The surface we are looking at has two parts: a stretch of strand with its backbone open to pairing, and a helical face beside it, with loops at the rim. It belongs to a PqqD family chaperone of lasso peptide biosynthesis from Actinomycetes, and our binder is a nanobody. Every structure and change in binding here is a computer's prediction, with nothing measured at the bench.

Here is the target: MPAQLRPDVTLTPTDDGAVLLDERSGRYYQLNRTALLVLRSLLDGRTAEETAADLSARHPVTADRARADVDRLHETLRTAGLVTGGPGAGGPAGTGAGTAG

And here is the starting nanobody: EVQLVESGGRLVRTGGSLRLSCAASGFTFSSYNMGWFRQAPGKEREVVAAIRAPPSKTWHADFVKGRFTISRDNAKNTVYLQMNSLKPEDTAVYYCAATDNQIFTIEERFWDYWGQGTQVTVSS

A model of the two together, with the target as the first chain:
């Protein structure tokens, strides 16, 4: 079951990655280029295993590190309430105050 | 064992300057985002400034409006907070924090490691 962005979360590409904006809260999250690639792979319905394999095939990172990075990113997205779906059935994200200057 | 050790906090007069340091050990420093948070008596802890792992873009809270500057020295495993034009409102315990999350956010709950803090007191 693929991950999906919550409808009021906007992804905007940048020169060095992307920004996710939670339009409900005004919080935003900066993704580096690796994180953006992982996010797009998960949104396209690829598994964490497939995503990690692609990452380690293209970058100087071990398979174990690639998998940990994919899992950590997915966990962060779910905890922040930015995505729904995927393995483990996400609970609602906690809230926190965050603004960017 | 991960350790973050802040130093440099002391009493300083309004309008003065102070530089805080945070020495880090137990992880690959250049892979981590670093941040400064503060907590004044009776208030919640709040983010002051943060600096990402390279390429080391910075973020500063609006209430420091160009008075504070975060920087890092990866060769010394140290993050700094240069504090200028200090006000009594800046009186707080300042904490160093670190995370290697590839998603950068200022939300406190996503920061993994914390120092014990250094006290800054700004007198009138």
């Amino acid at each position: 079951m693929p991950a999906q962005l919550r409808p009021d979360v906007t992804l905007t590409p940048t020169d060095d990655g992307a920004v996710l904006l939670d339009e409900r809260s005004g919080r935003y999250y900066q993704l580096n280029r690796t994180a953006l690639l992982v996010l797009r792979s998960l949104l396209d319905g690829r598994t964490a295993e497939e995503t990690a394999a692609d990452l380690s095939a293209r970058h100087p990172v071990t398979a174990d590190r690639a998998r940990a990075d994919v899992d950590r990113l997915h966990e962060t997205l779910r905890t922040a309430g930015l995505v729904t779906g995927g393995p483990g059935a996400g609970g609602p994200a906690g809230t926190g105050a965050g603004t960017a200057g | 064992e991960v350790q973050l050790v802040e130093s440099g906090g002391r009493l300083v007069r309004t309008g003065g300057s102070l530089r805080l340091s945070c020495a880090a050990s137990g992880f690959t420093f250049s892979s981590y985002n670093m941040g400064w948070f503060r907590q004044a008596p009776g208030k919640e802890r709040e983010v002051v400034a943060a600096i990402r792992a390279p390429p080391s873009k910075t973020w500063h809270a609006d209430f420091v409006k160009g008075r504070f500057t975060i920087s890092r020295d990866n060769a010394k495993n140290t993050v700094y907070l240069q504090m200028n034009s200090l006000k009594p409102e800046d009186t707080a315990v300042y904490y160093c924090a670190a995370t290697d999350n590839q998603i950068f956010t200022i939300e406190e709950r996503f920061w993994d490691y914390w120092g014990q803090g250094t006290q800054v007191t700004v007198s009138s």

Numbering runs straight along each chain, without an antibody scheme. The binder's CDR3 loop spans the target's strand, R27 to L31, and the helix carrying R72 and T76, while CDR2 reaches the target's loop residue D16. Each step mutates the working design, meaning the best one so far.

## Step 1: F104T + E107S

We begin in CDR3. F104 lies against target Q30, their backbones hydrogen-bonded. E107 forms a salt bridge with target R27 and a hydrogen bond with Y29.

Compared with the working design, the binder carrying F104T + E107S shows a large loss of predicted affinity. No reliable pose emerges. Serine lacks glutamate's charge and reach, which may matter, but either mutation could be responsible.

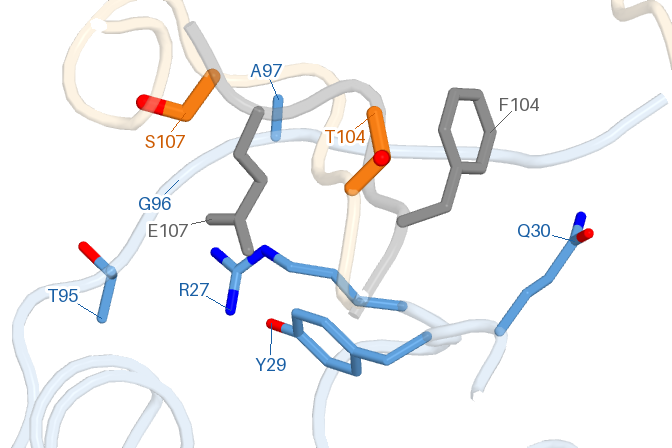
F104T + E107S laid onto the earlier pose, with old side chains gray, new ones orange, and target residues, including R27, Y29 and Q30, blue. The close-ups each come from a single predicted structure, whose polar contacts are dashed; the text follows the consensus of the predictions, so the two can differ.

## Step 2: K57R

Over in CDR2, K57 makes a salt bridge with target D16. Under K57R, the modelled interface becomes neither stronger nor weaker. Arginine forms the same bridge, so either positive side chain seems to serve. We keep lysine.

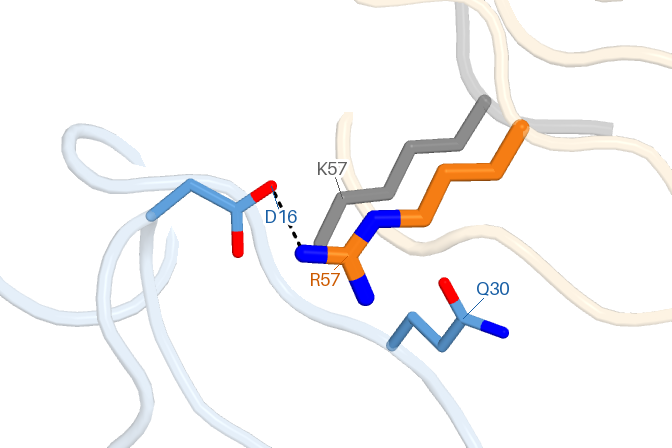
K57R with target D16 and Q30.

## Step 3: I103V

I103 of CDR3 sits between strand and helix, touching target Y29, L31, L73, T76 and L77. Introduced into the working design, I103V produces a predicted gain in binding, and we carry it forward.

Valine touches just Y29 and T76. Nearby, binder Q102 settles against target N32, and binder N101 stops packing on T76. Perhaps the smaller hydrophobic group lets the loop sit more comfortably, though the contacts alone don't explain the gain.

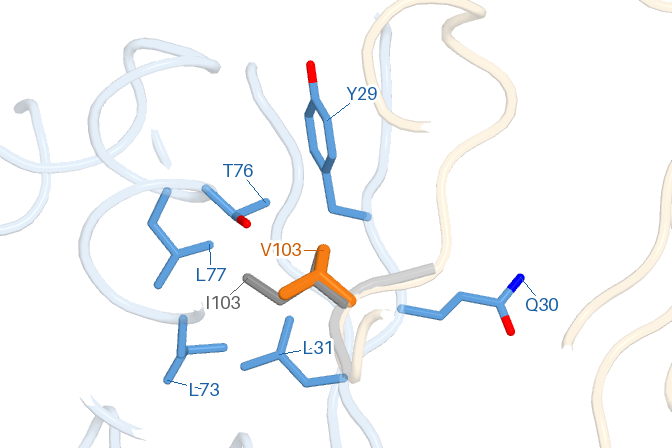
I103V among target Y29, L31, L73, T76 and L77.

## Step 4: R52P

R52 in CDR2 bridges to target D16, and both touches and hydrogen-bonds to Q30. Against the working design, the R52P binder shows about the same computed affinity, so we leave it aside.

Proline makes no lasting contact with the target, while binder N101 regains its packing on T76. Apparently the arginine's contacts are dispensable here, or their loss is offset.

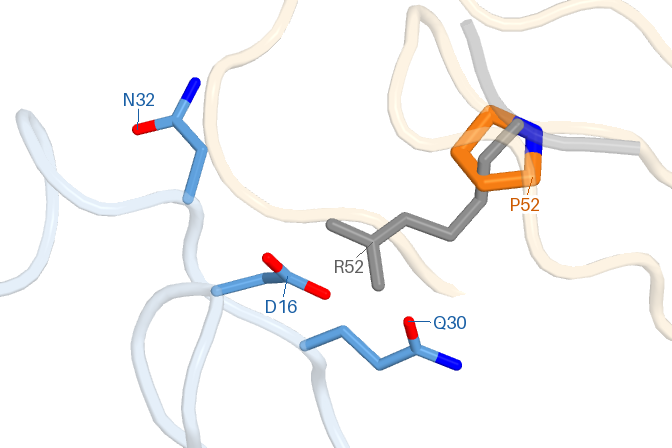
R52P with target D16, Q30 and N32.

## Step 5: R52K

Now the same arginine, with its links to target D16 and Q30, becomes lysine. Under R52K, the interface is expected to stay about as strong. Lysine keeps the Q30 hydrogen bond and drops the D16 bridge, again suggesting that this bridge adds little. R52 stays.

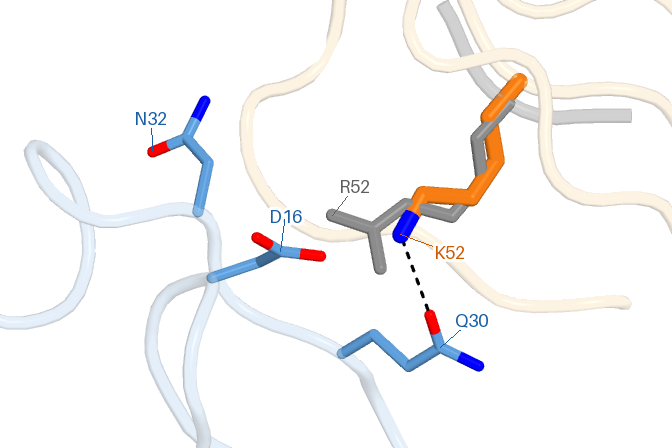
R52K with target D16, Q30 and N32.

## Step 6: N101D + E107R

In CDR3, N101 leans on target R72 and hydrogen-bonds to T76, while E107 holds target R27 and Y29. Put into the working design, N101D + E107R produces a large loss in predicted binding.

The binder can't be placed with confidence. An arginine facing R27 would turn attraction into repulsion, a plausible cause, although N101D may contribute.

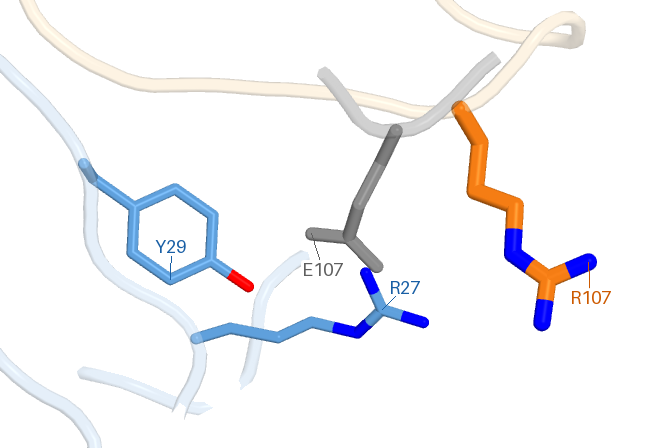
E107R laid onto the earlier pose, beside target R27 and Y29.

## Step 7: T105F

T105 of CDR3 rests on Y29 of the target's strand. Relative to the working design, the T105F binder shows a steep drop in modelled affinity. There is no trustworthy pose to inspect, but this mutation acts alone, and a phenyl ring is probably too bulky for the space threonine occupies.

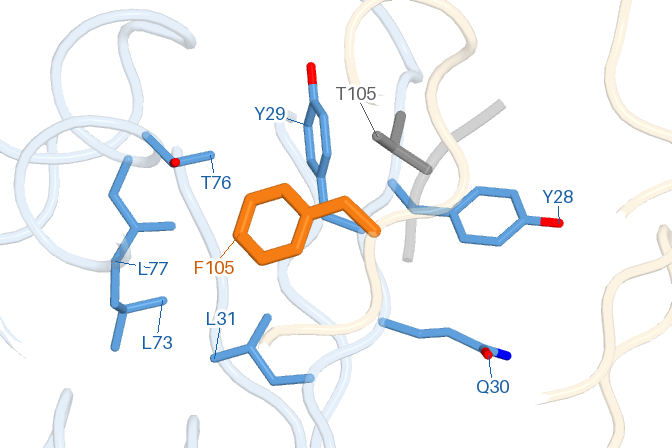
T105F with target Y28 to L31, L73, T76 and L77.

## Step 8: P55R

P55 in CDR2 only grazes target D16. With P55R, the interface is predicted to weaken, and we keep proline.

Yet the arginine does form a salt bridge with D16. Proline's rigidity may help shape the loop, and D16 already has the binder's R52 and K57 as partners, so another positive charge may offer little.

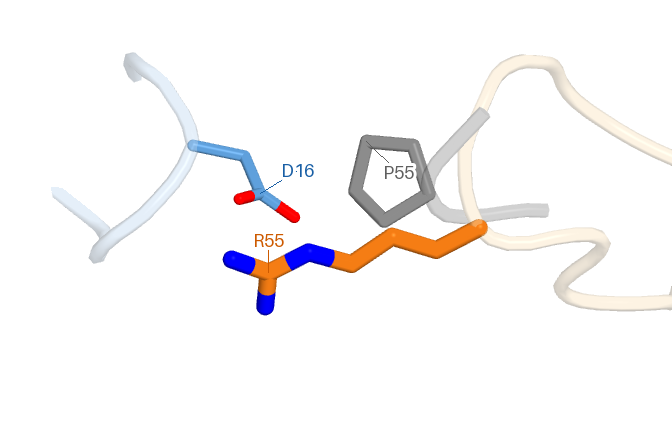
P55R beside target D16.

## Step 9: R52N + F104G

Both old residues touch target Q30: R52 also bridges to D16, and F104 pairs with the Q30 backbone. In the working design, R52N + F104G produces a large computed loss in binding.

No dependable pose remains. Since position 52 tolerates proline and lysine, suspicion falls on glycine, which removes the ring and could loosen the paired backbone. The double mutation can't prove that.

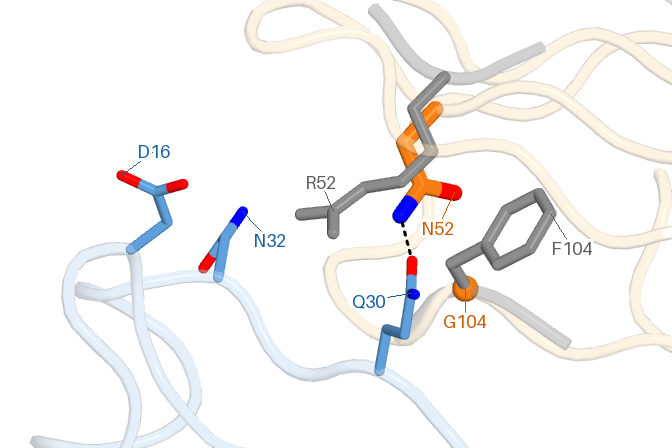
R52N + F104G with target D16, Q30 and N32.

## Step 10: K57R + T99R

K57 bridges to target D16, and T99, early in CDR3, just brushes target R72. Compared with the working design, the binder carrying K57R + T99R shows a gain in predicted affinity. We carry both forward.

R57 keeps the bridge. R99 hydrogen-bonds to target T76, despite lying near the like charge of R72. Binder N101 leaves R72 and T76 to hydrogen-bond with target N32, and binder Q102 trades packing on N32 for a hydrogen bond to the target's D69 backbone. This rearrangement may underlie the gain. K57R alone is neutral in the starting design, but T99R is untested alone, so the credit goes to the pair.

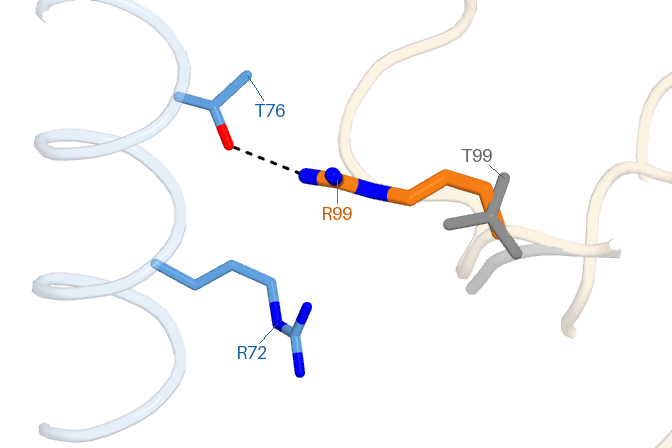
T99R with target R72 and T76.

## Step 11: R57K + F110S

R57 pairs with target D16, and the ring of F110 in CDR3 covers T76, T79 and A80 on the target's helix. Under R57K + F110S, the modelled interface becomes much weaker.

The binder shifts. K57 has no stable contact, and S110 scarcely reaches target Y29. Binder R99 gains packing on T76, but V103 loses it, and Q102 and E107 lose their hydrogen bonds to target L73 and Y29. Losing the ring's hydrophobic cover is a likely cause, though it isn't isolated here.

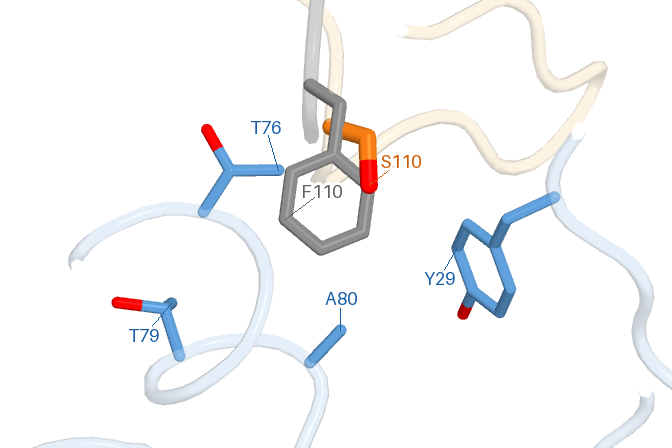
F110S with target Y29, T76, T79 and A80.

## Step 12: R99Q + Q102M

R99 hydrogen-bonds to target T76, close to R72. Q102 pairs backbones with target N32, hydrogen-bonds to the backbone of D69 and L73, and rests against L73. Introduced together, R99Q + Q102M produces no net change in predicted binding, and the working design stands.

Q99 makes no persistent contact. M102 keeps the backbone pairing and nestles against target T34, A35, D69 and L73. Packing may substitute for hydrogen bonds, or the mutations may cancel out.

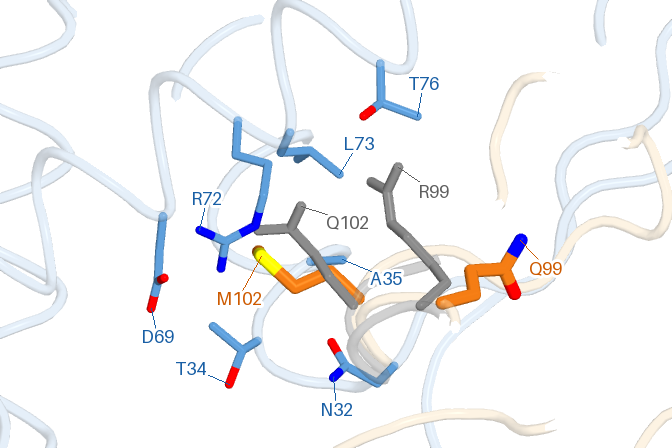
R99Q + Q102M with target N32, T34, A35, D69, R72, L73 and T76.

## Step 13: F110T

We return to F110, lying across target T76, T79 and A80. Next to the working design, the F110T binder shows a large loss of computed affinity.

Threonine retains only T76. Binder V103 comes off T76, and Q102 and E107 lose their hydrogen bonds to target L73 and Y29. A large hydrophobic side chain here seems to seat the rest of CDR3.

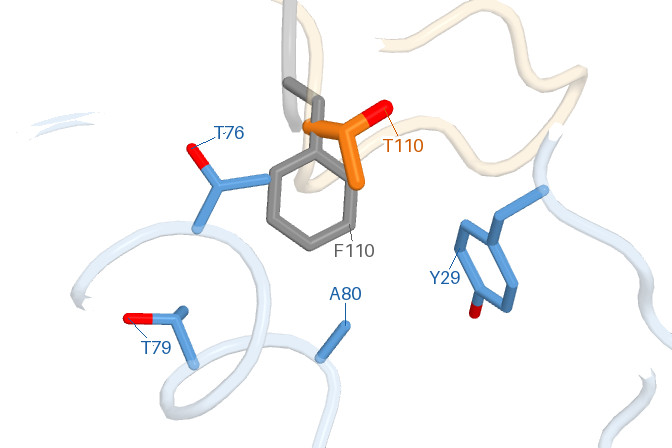
F110T with target Y29, T76, T79 and A80.

## Step 14: D100S

D100 of CDR3 lies against R72 on the target's helix and forms a salt bridge with it. Under D100S, the interface is expected to become far weaker.

Serine hardly reaches R72, so the lost charge pairing is the likely reason. The aspartate may also ease repulsion between that target arginine and the binder's R99.

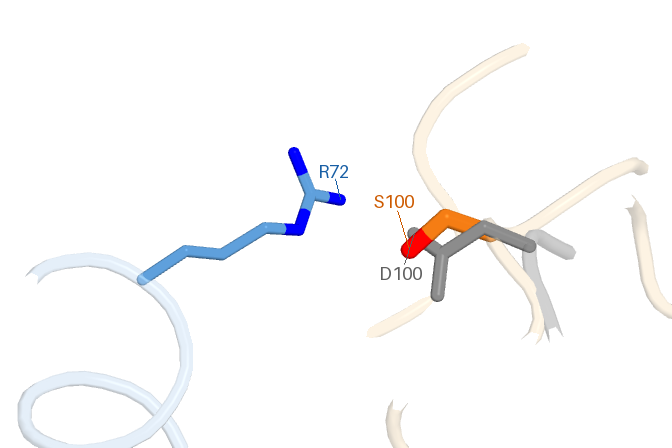
D100S beside target R72.

## Step 15: D100Y + V103L

Again we have D100 bridging to target R72, now along with V103, which touches target Y29, L31 and T76. Added to the working design, D100Y + V103L produces a predicted loss in binding.

Y100 hydrogen-bonds to target D69 and lies against D69 and R72. L103 adds target L73, while binder N101 loses a hydrogen bond to N32. The new contacts may fail to repay the lost salt bridge, or leucine may crowd the loop.

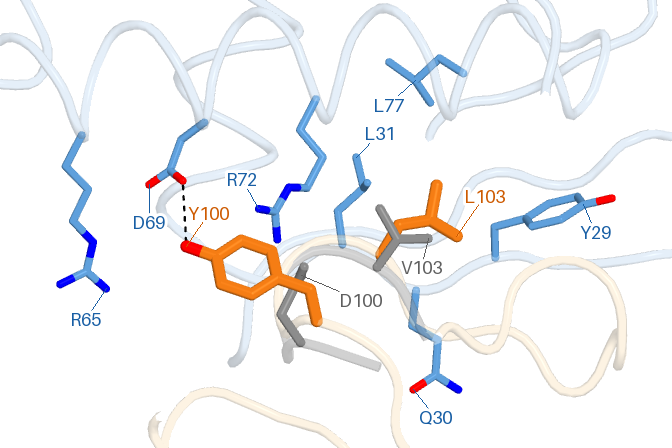
D100Y + V103L with target Y29, L31, R65, D69 and R72.

## Step 16: N101S + V103T

N101 hydrogen-bonds to target N32 through backbone and side chain, and V103 sits against target Y29, L31 and T76. Compared with the working design, the binder carrying N101S + V103T shows much lower modelled affinity.

S101 keeps only the backbone bond, T103 touches only L31, and binder Q102 loses its hydrogen bond to target L73. Threonine is shaped like valine, but its hydroxyl may suit this greasy patch poorly. The serine could share the blame.

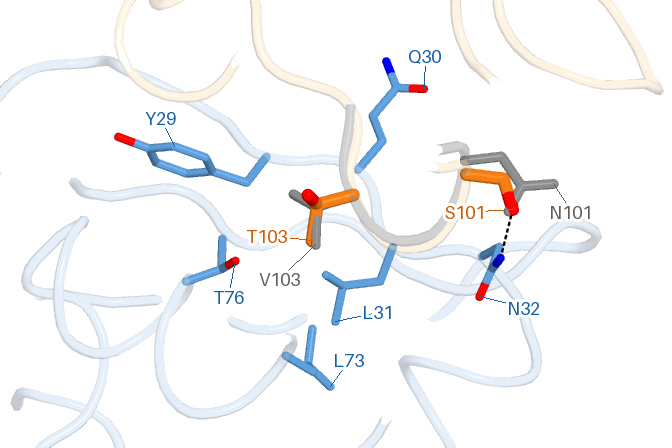
N101S + V103T with target Y29, L31, N32, L73 and T76.

## Step 17: F104V + R109A

F104 lies on target Q30 and pairs with its backbone, while R109, further along CDR3, only skims target T79 and A80. Under F104V + R109A, the predicted interface weakens sharply.

The pose is too uncertain to read. Every variant lacking F104 fares this way, which suggests the ring matters, but each carries a second mutation.

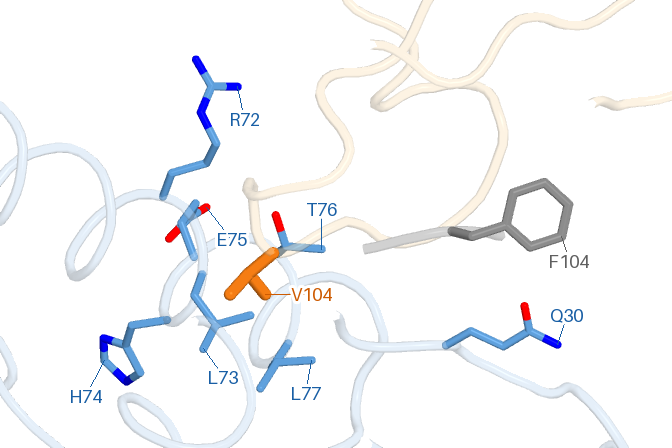
F104V laid onto the earlier pose, with target Q30 and R72 to L77.

## Step 18: R52K + F110L

R52 now touches and hydrogen-bonds to target Q30, and F110 covers target T76, T79 and A80. Brought into the working design, R52K + F110L produces essentially no change in computed binding, so we don't adopt it.

K52 keeps the hydrogen bond, L110 contacts target Y29 and T79, and binder R99 gains packing on T76. Leucine appears to supply the hydrophobic bulk that serine and threonine lack.

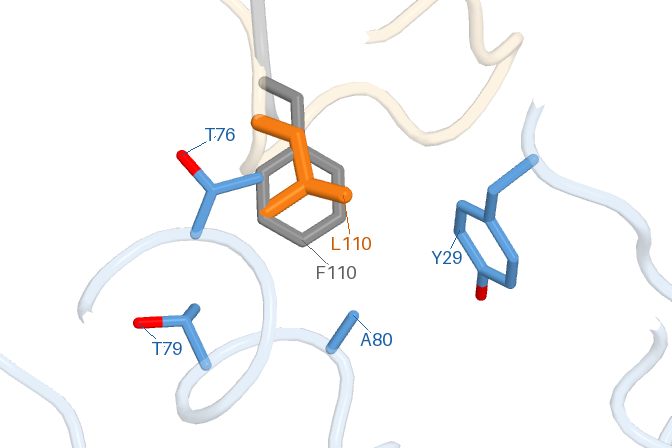
F110L with target Y29, T76, T79 and A80.

## What this target wants

The best design is the one from step 10, carrying K57R + T99R + I103V, and it is predicted to bind far better than the start.

Here is its sequence: EVQLVESGGRLVRTGGSLRLSCAASGFTFSSYNMGWFRQAPGKEREVVAAIRAPPSRTWHADFVKGRFTISRDNAKNTVYLQMNSLKPEDTAVYYCAARDNQVFTIEERFWDYWGQGTQVTVSS

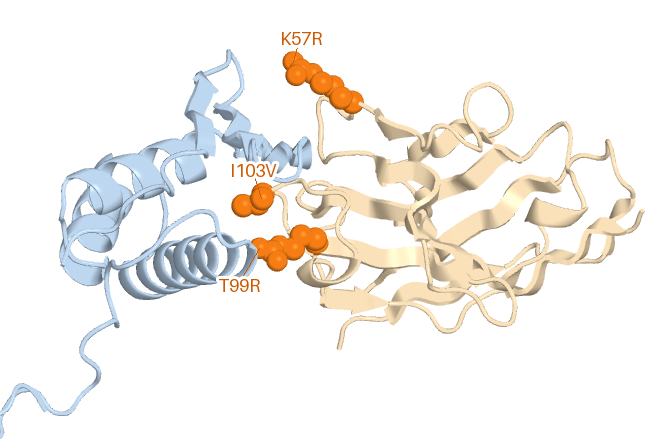
The whole final complex, with the target pale blue, the binder pale orange, and the side chains of K57R + T99R + I103V as orange spheres.

The predictions favor a CDR3 that holds strand and helix together. Along the strand and adjoining loop, binder positions 104 and 102 pair backbones with target Q30 and N32. Position 105 favors compact threonine over a ring. F104 and an acidic E107 facing target R27 look worth keeping, though that evidence comes from double mutations.

On the helix, the predictions favor a negative charge at binder position 100, opposite target R72, and a large hydrophobic group at 110, either phenylalanine or apparently leucine. Small polar replacements do badly at both. Between strand and helix, binder position 103 does best with valine, small and nonpolar. The arginines at 57 and 99 help as a pair, while position 52 is forgiving.

And be wary of adding contacts for their own sake. Arginine at binder position 55 gains a salt bridge and lowers predicted affinity, while valine at 103 gives up contacts and raises it.